A methionine at the very start of the target sequence marked one edge of the binding site, which ran on across several loops, the beginning of a helix and neighbouring strands. The target was a DUF6894 domain-containing protein from an unclassified Devosia, and the binder was an antibody Fv. All structures, and every verdict on how a mutation affected binding, came from computation rather than measurement.

Target sequence: MPRFFFDISEDDKTVVDPDGHELPSVQKAHEEAVRTTSELSMDTACTTKAHAVKVAVSDASHHLICTTNVSFDPGEIDI

Starting design: VH: QVQLQESGPGLVKPSETLSLTCTVSGFSVSSYDLHWVRQAPGKGLEWLGVIYDSGSTYYNTPFTSRLTISVDTSKNQFSLKLSSVTAADTAVYYCARGEGTVIDHWGQGTLVTVSS VL: EIVLTQSPDFQSVTPKEKVTITCRASQSILKLVHWYQQKPDQSPKLLIKHASELESGIPSRFSGSGSGTDFTLTINSLEAEDAATYYCQQTFDEPLTFGQGTKLEIK

A model of the two together, with the target as the first chain:
């Protein structure tokens, strides 16, 4: 299986993927990035705090394949 | 200086097994994805399959029952075996290297003719 | 399986003209399209990777564009040595597939 690298940014902090992950294809890597972005955003949503999550996917030559982004704004209610 | 070179019999009888070897230089077969592609005379390119650097394989659908791709790291070679050949398997066969999501280097190709 | 459809199948062109070849994917494949040139009796040669990145050593008259389903290879001043068959290829999902090819000839 081809190898992909998933670098995860939460707001201003980025964690680089040193080892990578084997996945069947770019399509599967893209789907995994979407899932990871959604799960991380959901884990933070309970704080009712604005946040942003970005996952950058690279291939084995370290070429950027895609990015997935979620920005969460809990909003305010005017009375 | 990345180089790939196909070798093997140029003539194979129907129903027998086509066997080719790709000898590489300038890189290790264990560090890259390794592909086979063929081209029937006067026709387009047809991807046959890949062996990834992990050792896992994927074969194109028409070939899943007949195709084997394997690696010999001690000789820095990889190979193709295609069983039960017919005249439809007559083609130029290319070995090729994959780096990331790109096939970047190709062998010179070798013609294999299937004839009785 | 992802089908790549090239257009045109064949084109006879005058030197120094601009040539455009298209490749259409049966589904979105991001930018995972690569272009190859194959001259008669030669192996394919990588020209453009990831839709728009020129491979090292390829003349700057070649360029690529596109994302999603529609991709274009452009030759901005055709030279005689550019007479060849051109293939697009996708690496978005297995099986990897090629377009049917576009043959360019010089008038």
């Amino acid at each position: 299986m081809p190898r992909f690298f998933f670098d995860i940014s939460e707001d201003d902090k980025t964690v680089v993927d040193p080892d990578g992950h084997e996945l069947p294809s770019v399509q599967k890597a893209h789907e995994e990035a979407v899932r990871t972005t959604s799960e991380l955003s959901m884990d933070t949503a309970c704080t009712t705090k604005a946040h942003a999550v970005k996952v950058a996917v690279s291939d084995a030559s370290h070429h950027l394949i895609c990015t997935t982004n979620v920005s969460f704004d809990p909003g305010e209610i005017d009375i | 200086q990345v180089q790939l070179q196909e070798s093997g019999p140029g003539l194979v009888k129907p129903s027998e097994t086509l066997s080719l070897t790709c000898t590489v230089s300038g890189f290790s077969v264990s560090s890259y994805d390794l592909h086979w592609v063929r081209q029937a005379p006067g026709k387009g390119l047809e991807w046959l399959g890949v062996i990834y650097d992990s050792g896992s394989t994927y074969y194109n659908t028409p070939f899943t029952s007949r195709l084997t791709i394997s690696v010999d790291t001690s000789k820095n070679q990889f190979s193709l075996k295609l069983s039960s050949v017919t005249a439809a398997d007559t083609a130029v066969y290319y070995c090729a290297r994959g780096e990331g999501t790109v096939i970047d280097h190709w062998g010179q190709g070798t013609l294999v003719t299937v004839s009785s | 399986e992802i089908v790549l459809t090239q257009s045109p199948d064949f084109q006879s062109v005058t030197p120094k003209e601009k040539v455009t070849i298209t490749c259409r994917a049966s589904q979105s494949i991001l930018k995972l399209v690569h272009w190859y040139q194959q001259k008669p009796d030669q192996s394919p040669k990588l020209l453009i990777k990831h839709a728009s990145e020129l491979e090292s050593g390829i003349p700057s008259r070649f360029s690529g564009s596109g994302s999603g389903t529609d991709f274009t290879l452009t030759i901005n001043s055709l030279e005689a040595e550019d007479a060849a068959t051109y293939y697009c290829q996708q690496t978005f999902d297995e099986p990897l597939t090629f377009g049917q090819g576009t043959k360019l000839e010089i008038k």

Binder residues are labelled HC (heavy chain) or LC (light chain) and numbered sequentially along each chain. In the starting model, HC Y52, S54 and S56 gathered around target M1, while HC T101 and E99 met target D59 and S61, respectively. LC F92 lay against target V26 and Q27, LC L32 touched target V26 and I65, and LC H50 and E53 hydrogen-bonded to target H63. Each variant was compared with the working design, the highest-ranked sequence up to that point.

LC L30→V ranked far lower than the starting design. The CDR-L1 leucine had only grazed target V26 and C66, and the valine variant could not be placed reliably on the target. A shorter, β-branched side chain may have lacked reach or altered the loop, though such light contacts hardly explained so large a drop.

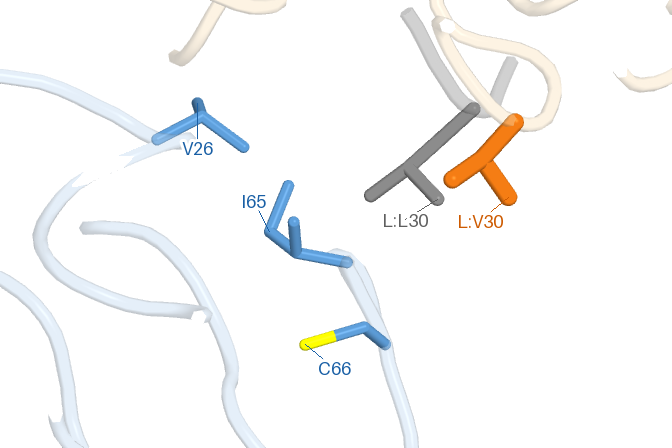
LC L30→V near target V26, I65 and C66, with the old side chain in gray, the new one in orange and target residues in blue. These views use one predicted model apiece and draw its polar contacts as dashes; only those that persist from model to model count as bonds in the text.

LC F92→Q was predicted to be strongly deleterious. In CDR-L3, the phenylalanine had rested against target V26 and Q27 at the start of the helix and formed backbone-to-backbone hydrogen bonds with them. Glutamine gave no dependable model of the complex, suggesting that a flexible polar side chain was a poor substitute for the ring.

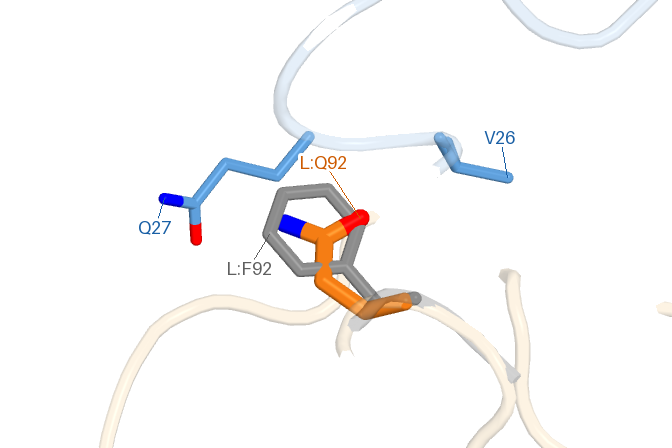
LC F92→Q, superimposed on the earlier design's pose, beside target V26 and Q27.

The HC T101→Y variant ranked much lower. This CDR-H3 threonine had sat against target D59 and hydrogen-bonded to it through both backbone and side chain. The binding mode with tyrosine was uncertain, but its hydroxyl, held much farther from the backbone, probably could not reproduce that compact arrangement.

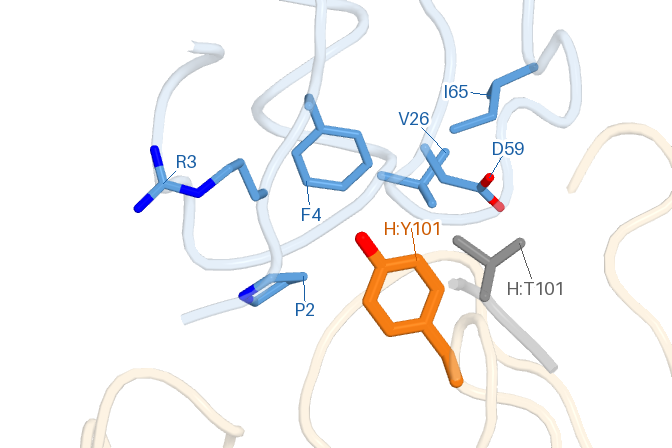
HC T101→Y with target P2, F4, V26 and D59.

HC Y52→M was predicted to be severely damaging. The CDR-H2 tyrosine had covered target M1 and P2, whereas the methionine variant had no well-defined placement. Aromatic rings often stack favorably on proline, and a flexible methionine may have lacked the necessary flat surface.

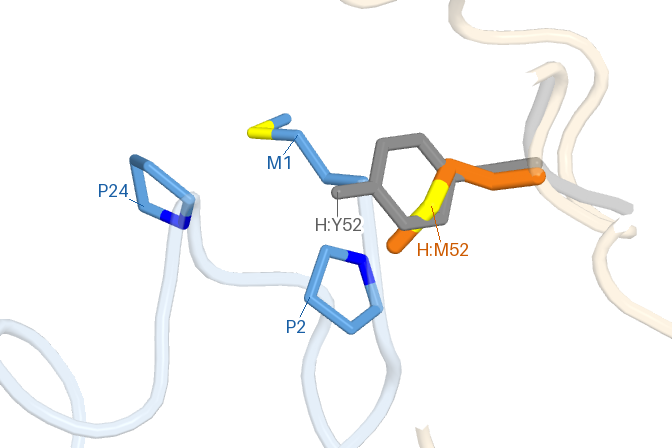
HC Y52→M, overlaid on the earlier design's pose, near target M1, P2 and P24.

With LC F92→H, the design ranked far lower. Histidine kept a ring where phenylalanine had met target V26 and Q27, yet no reliable complex emerged. Aromatic character alone seemed insufficient, perhaps because the smaller, more polar imidazole was a poor partner for valine.

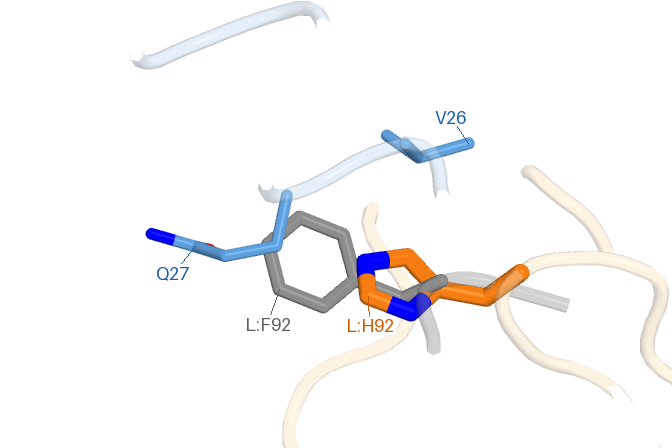
LC F92→H beside target V26 and Q27.

HC Y52→F was predicted to be highly deleterious. The mutation preserved the ring that had contacted target M1 and P2 and removed only the hydroxyl, but it left the binder's position unresolved. No hydrogen bond from that hydroxyl to the target had been evident, so the contacts did not explain the loss.

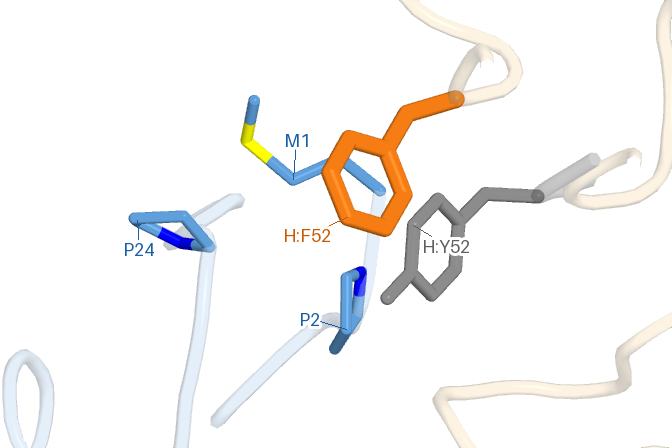
HC Y52→F with target M1, P2 and P24.

HC S56→A ranked lower, though less drastically than the preceding variants. The CDR-H2 serine had hydrogen-bonded to the backbone of target M1, which an alanine side chain cannot do. Loss of that bond was a plausible cause, although the variant's model was too uncertain to confirm it.

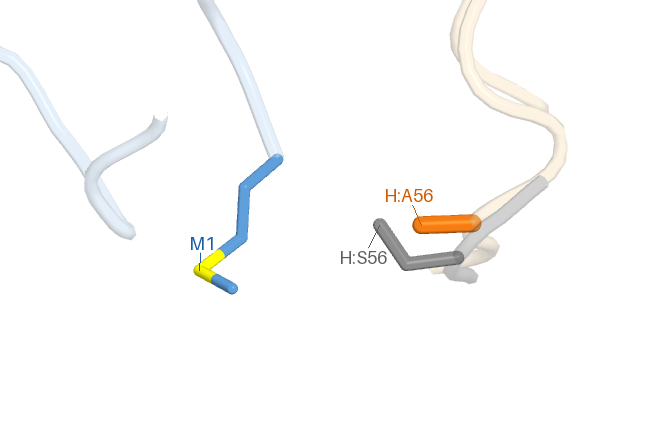
HC S56→A next to target M1.

LC P95→T was predicted to be beneficial and became part of the working design. Neither residue at this CDR-L3 position made a persistent target contact, but the surroundings changed. LC E94 settled against target P24, LC Q27 lost its hydrogen bond to target Q27, and LC D93 lost both its bond to target S25 and its packing against target Q27. Releasing the proline's backbone constraint may have let the loop fit better overall.

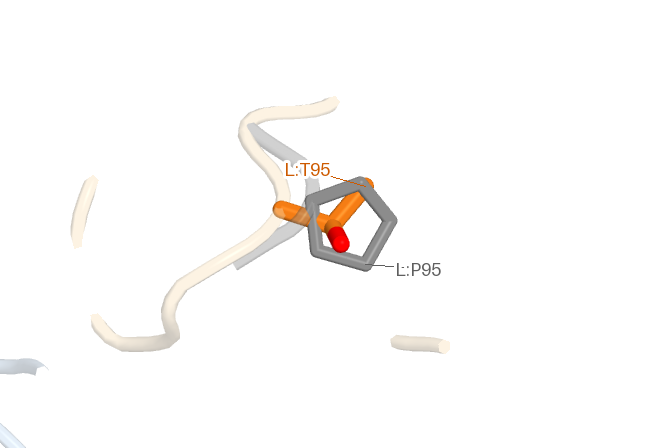
LC P95→T, with no target residue close enough to be drawn.

Retested in this new background, HC T101→Y again ranked far lower. Threonine had by now been touching target V26 as well as holding target D59. Tyrosine spread over target P2, F4, V26 and D59 but lost the hydrogen bonds to the aspartate, and HC E99 came away from target S61. Broader packing apparently did not compensate for leaving the carboxylate without those partners.

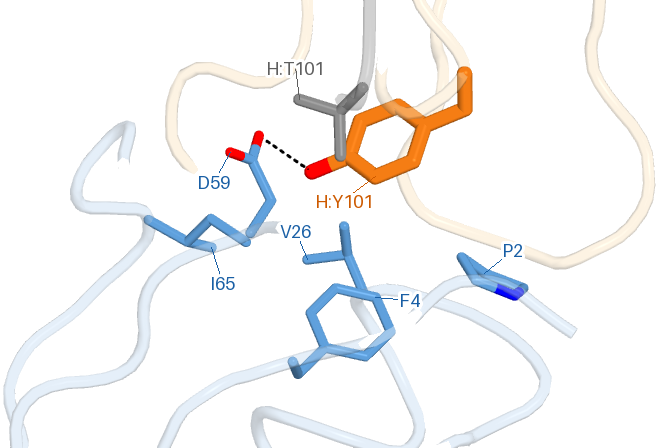
HC T101→Y among target P2, F4, V26, D59 and I65.

HC Y32→H ranked higher and was carried forward alongside LC T95. Neither tyrosine nor histidine at this CDR-H1 position engaged the target consistently. The contacts therefore offered no explanation, although an indirect effect on the neighbouring heavy-chain loops was possible.

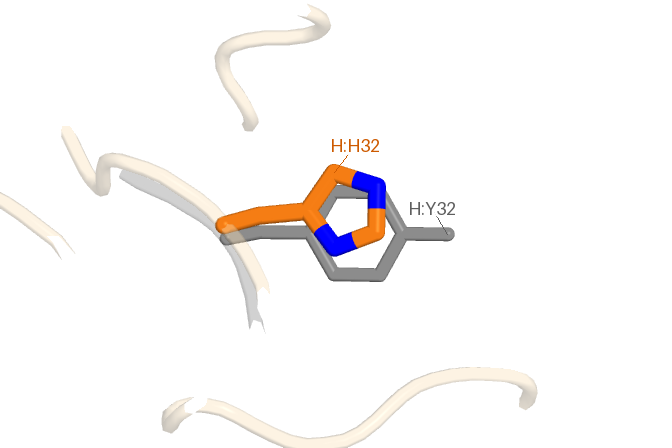
HC Y32→H, with no target residue near enough to appear.

HC S54→G was predicted to be neutral, and the working design kept its serine. That CDR-H2 residue had hydrogen-bonded to the backbone of target M1, while glycine made no lasting contact. The bond may have contributed little, or glycine's backbone freedom may have offset its loss.

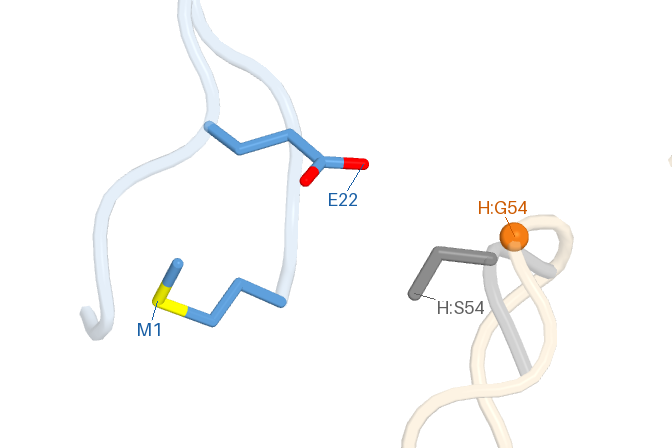
HC S54→G near target M1 and E22.

The HC E99→H variant ranked about level with the working design and was not adopted. Histidine lay against target S61 just as the CDR-H3 glutamate had. This suggested that the position supplied a packing surface and did not depend on a negative charge.

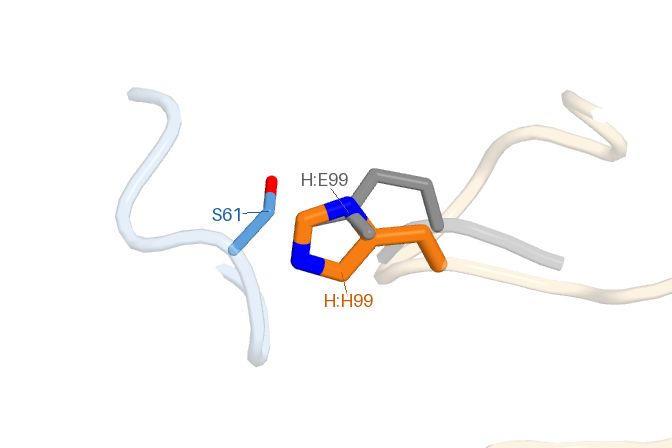
HC E99→H beside target S61.

LC F92→M was predicted to be damaging. Methionine retained both the backbone hydrogen bonds and the packing with target V26 and Q27, so no missing contact accounted for the decline. Taken with the glutamine and histidine variants, this suggested that the helix was best matched by a side chain that was both hydrophobic and rigid.

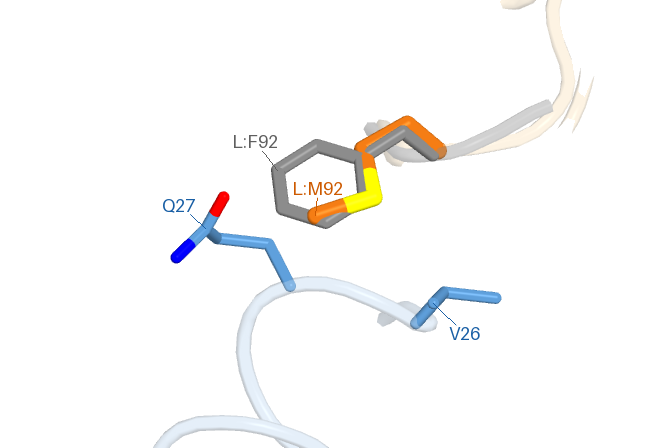
LC F92→M with target V26 and Q27.

HC Y52→L ranked far below the working design. Leucine kept the tyrosine's contact with target P2 but exchanged target M1 for E22, and the interface rearranged. HC D33 replaced HC S56 in bonding to the backbone of target M1, HC S54 bonded to target E22, HC Y58 met target P24, and LC L30 lost its packing against target H30. The new contacts seemed a poor trade for the arrangement built around tyrosine.

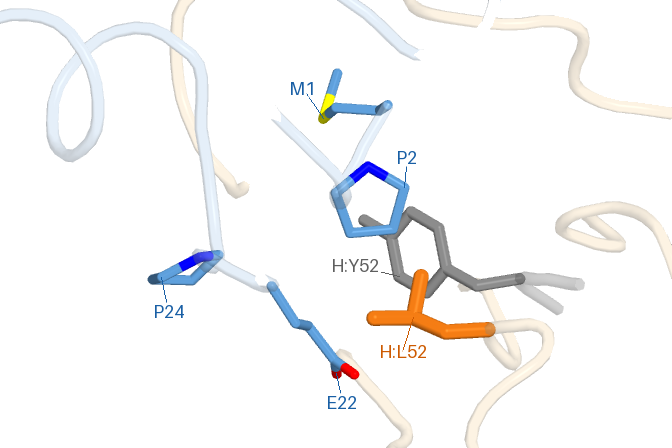
HC Y52→L among target M1, P2, E22 and P24.

HC Y52→M, repeated in the updated working design, was once more predicted to be strongly deleterious. Without the tyrosine over target M1 and P2, no trustworthy arrangement of the complex was obtained. The mutations adopted elsewhere had evidently not relaxed the demand at this position.

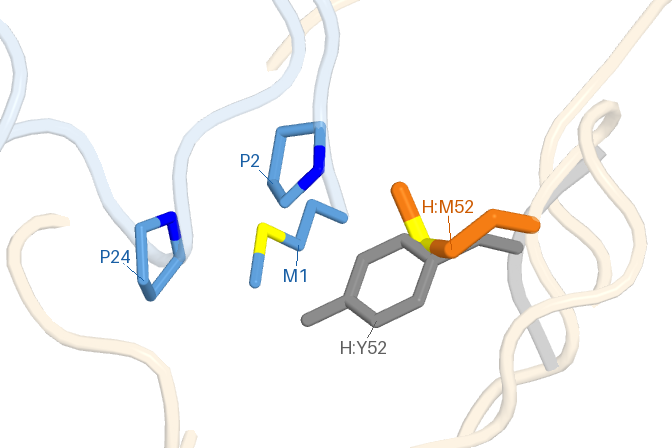
HC Y52→M near target M1, P2 and P24.

LC L96→W was predicted to be advantageous and joined the working design. Neither the leucine nor the tryptophan held a stable contact with the target, so direct interactions did not explain the gain. This end of CDR-L3 commonly lies between the two variable domains, where a larger ring might have braced the binding loops.

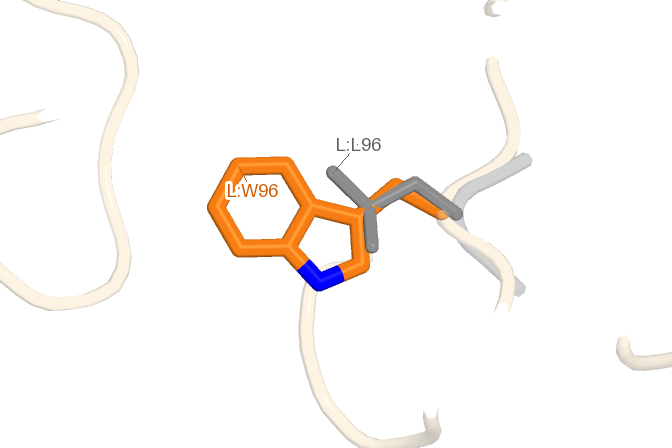
LC L96→W, with no target residue within drawing range.

In the tryptophan-containing design, LC L30→V ranked lower. Leucine had been resting against target H30 in the helix, whereas valine made no sustained contact. Valine's shorter reach was a likely reason, consistent with its poor showing in the starting background.

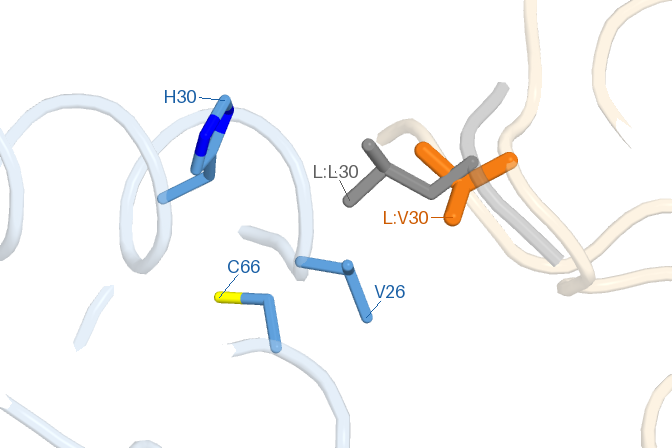
LC L30→V with target V26, H30 and C66.

LC E94→D was predicted to be tolerated, with no clear gain, and glutamate was retained. The CDR-L3 glutamate had leaned on target P24, while the shorter aspartate only brushed target P24 and S25. Close packing here thus appeared dispensable, at least when the charge was preserved.

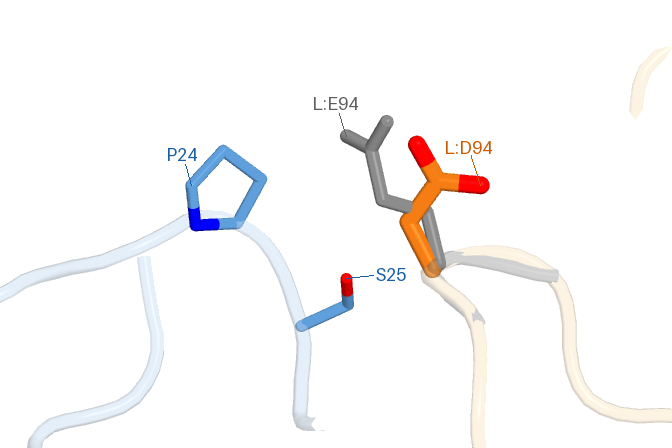
LC E94→D beside target P24 and S25.

The best design overall combined LC P95→T, HC Y32→H and LC L96→W. It ranked far higher than the start, and its interface was predicted with confidence.

Final design: VH: QVQLQESGPGLVKPSETLSLTCTVSGFSVSSHDLHWVRQAPGKGLEWLGVIYDSGSTYYNTPFTSRLTISVDTSKNQFSLKLSSVTAADTAVYYCARGEGTVIDHWGQGTLVTVSS VL: EIVLTQSPDFQSVTPKEKVTITCRASQSILKLVHWYQQKPDQSPKLLIKHASELESGIPSRFSGSGSGTDFTLTINSLEAEDAATYYCQQTFDETWTFGQGTKLEIK

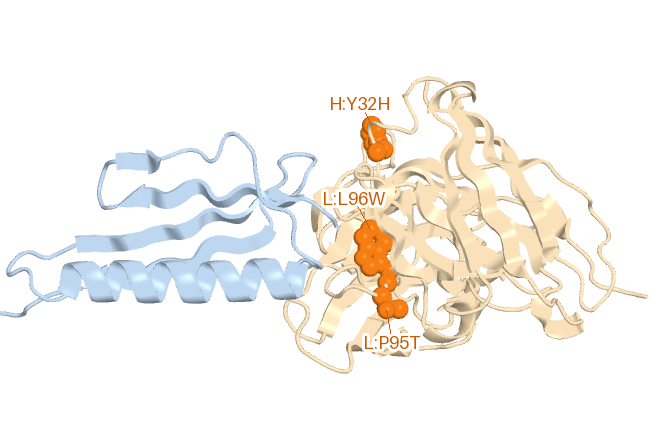
The whole final complex, with the target in pale blue, the binder in pale orange and the side chains that differ from the start as orange spheres.

Against this target, the predictions favored a tyrosine at HC 52 over target M1 and P2, a small hydrogen-bonding threonine at HC 101 against target D59, and a hydrophobic phenylalanine ring at LC 92 against target V26 and Q27. They also favored serine at HC 56 for the backbone of target M1, and leucine at LC 30 to reach target H30. The packing of LC L32 on target V26 and I65 and the bonds from LC H50 and E53 to target H63 persisted, but were not tested by mutation. HC 54, HC 99 and LC 94 each accepted the one substitution tried.

The predicted gains all came from residues without steady target contacts, namely threonine at LC 95, histidine at HC 32 and tryptophan at LC 96. The predictions therefore favored adjusting the surrounding loops while preserving the main contacts. They disfavored replacing HC Y52, even with phenylalanine, putting a bulky ring at HC 101, using polar or flexible side chains at LC 92, shortening LC L30, and removing the hydroxyl of HC S56.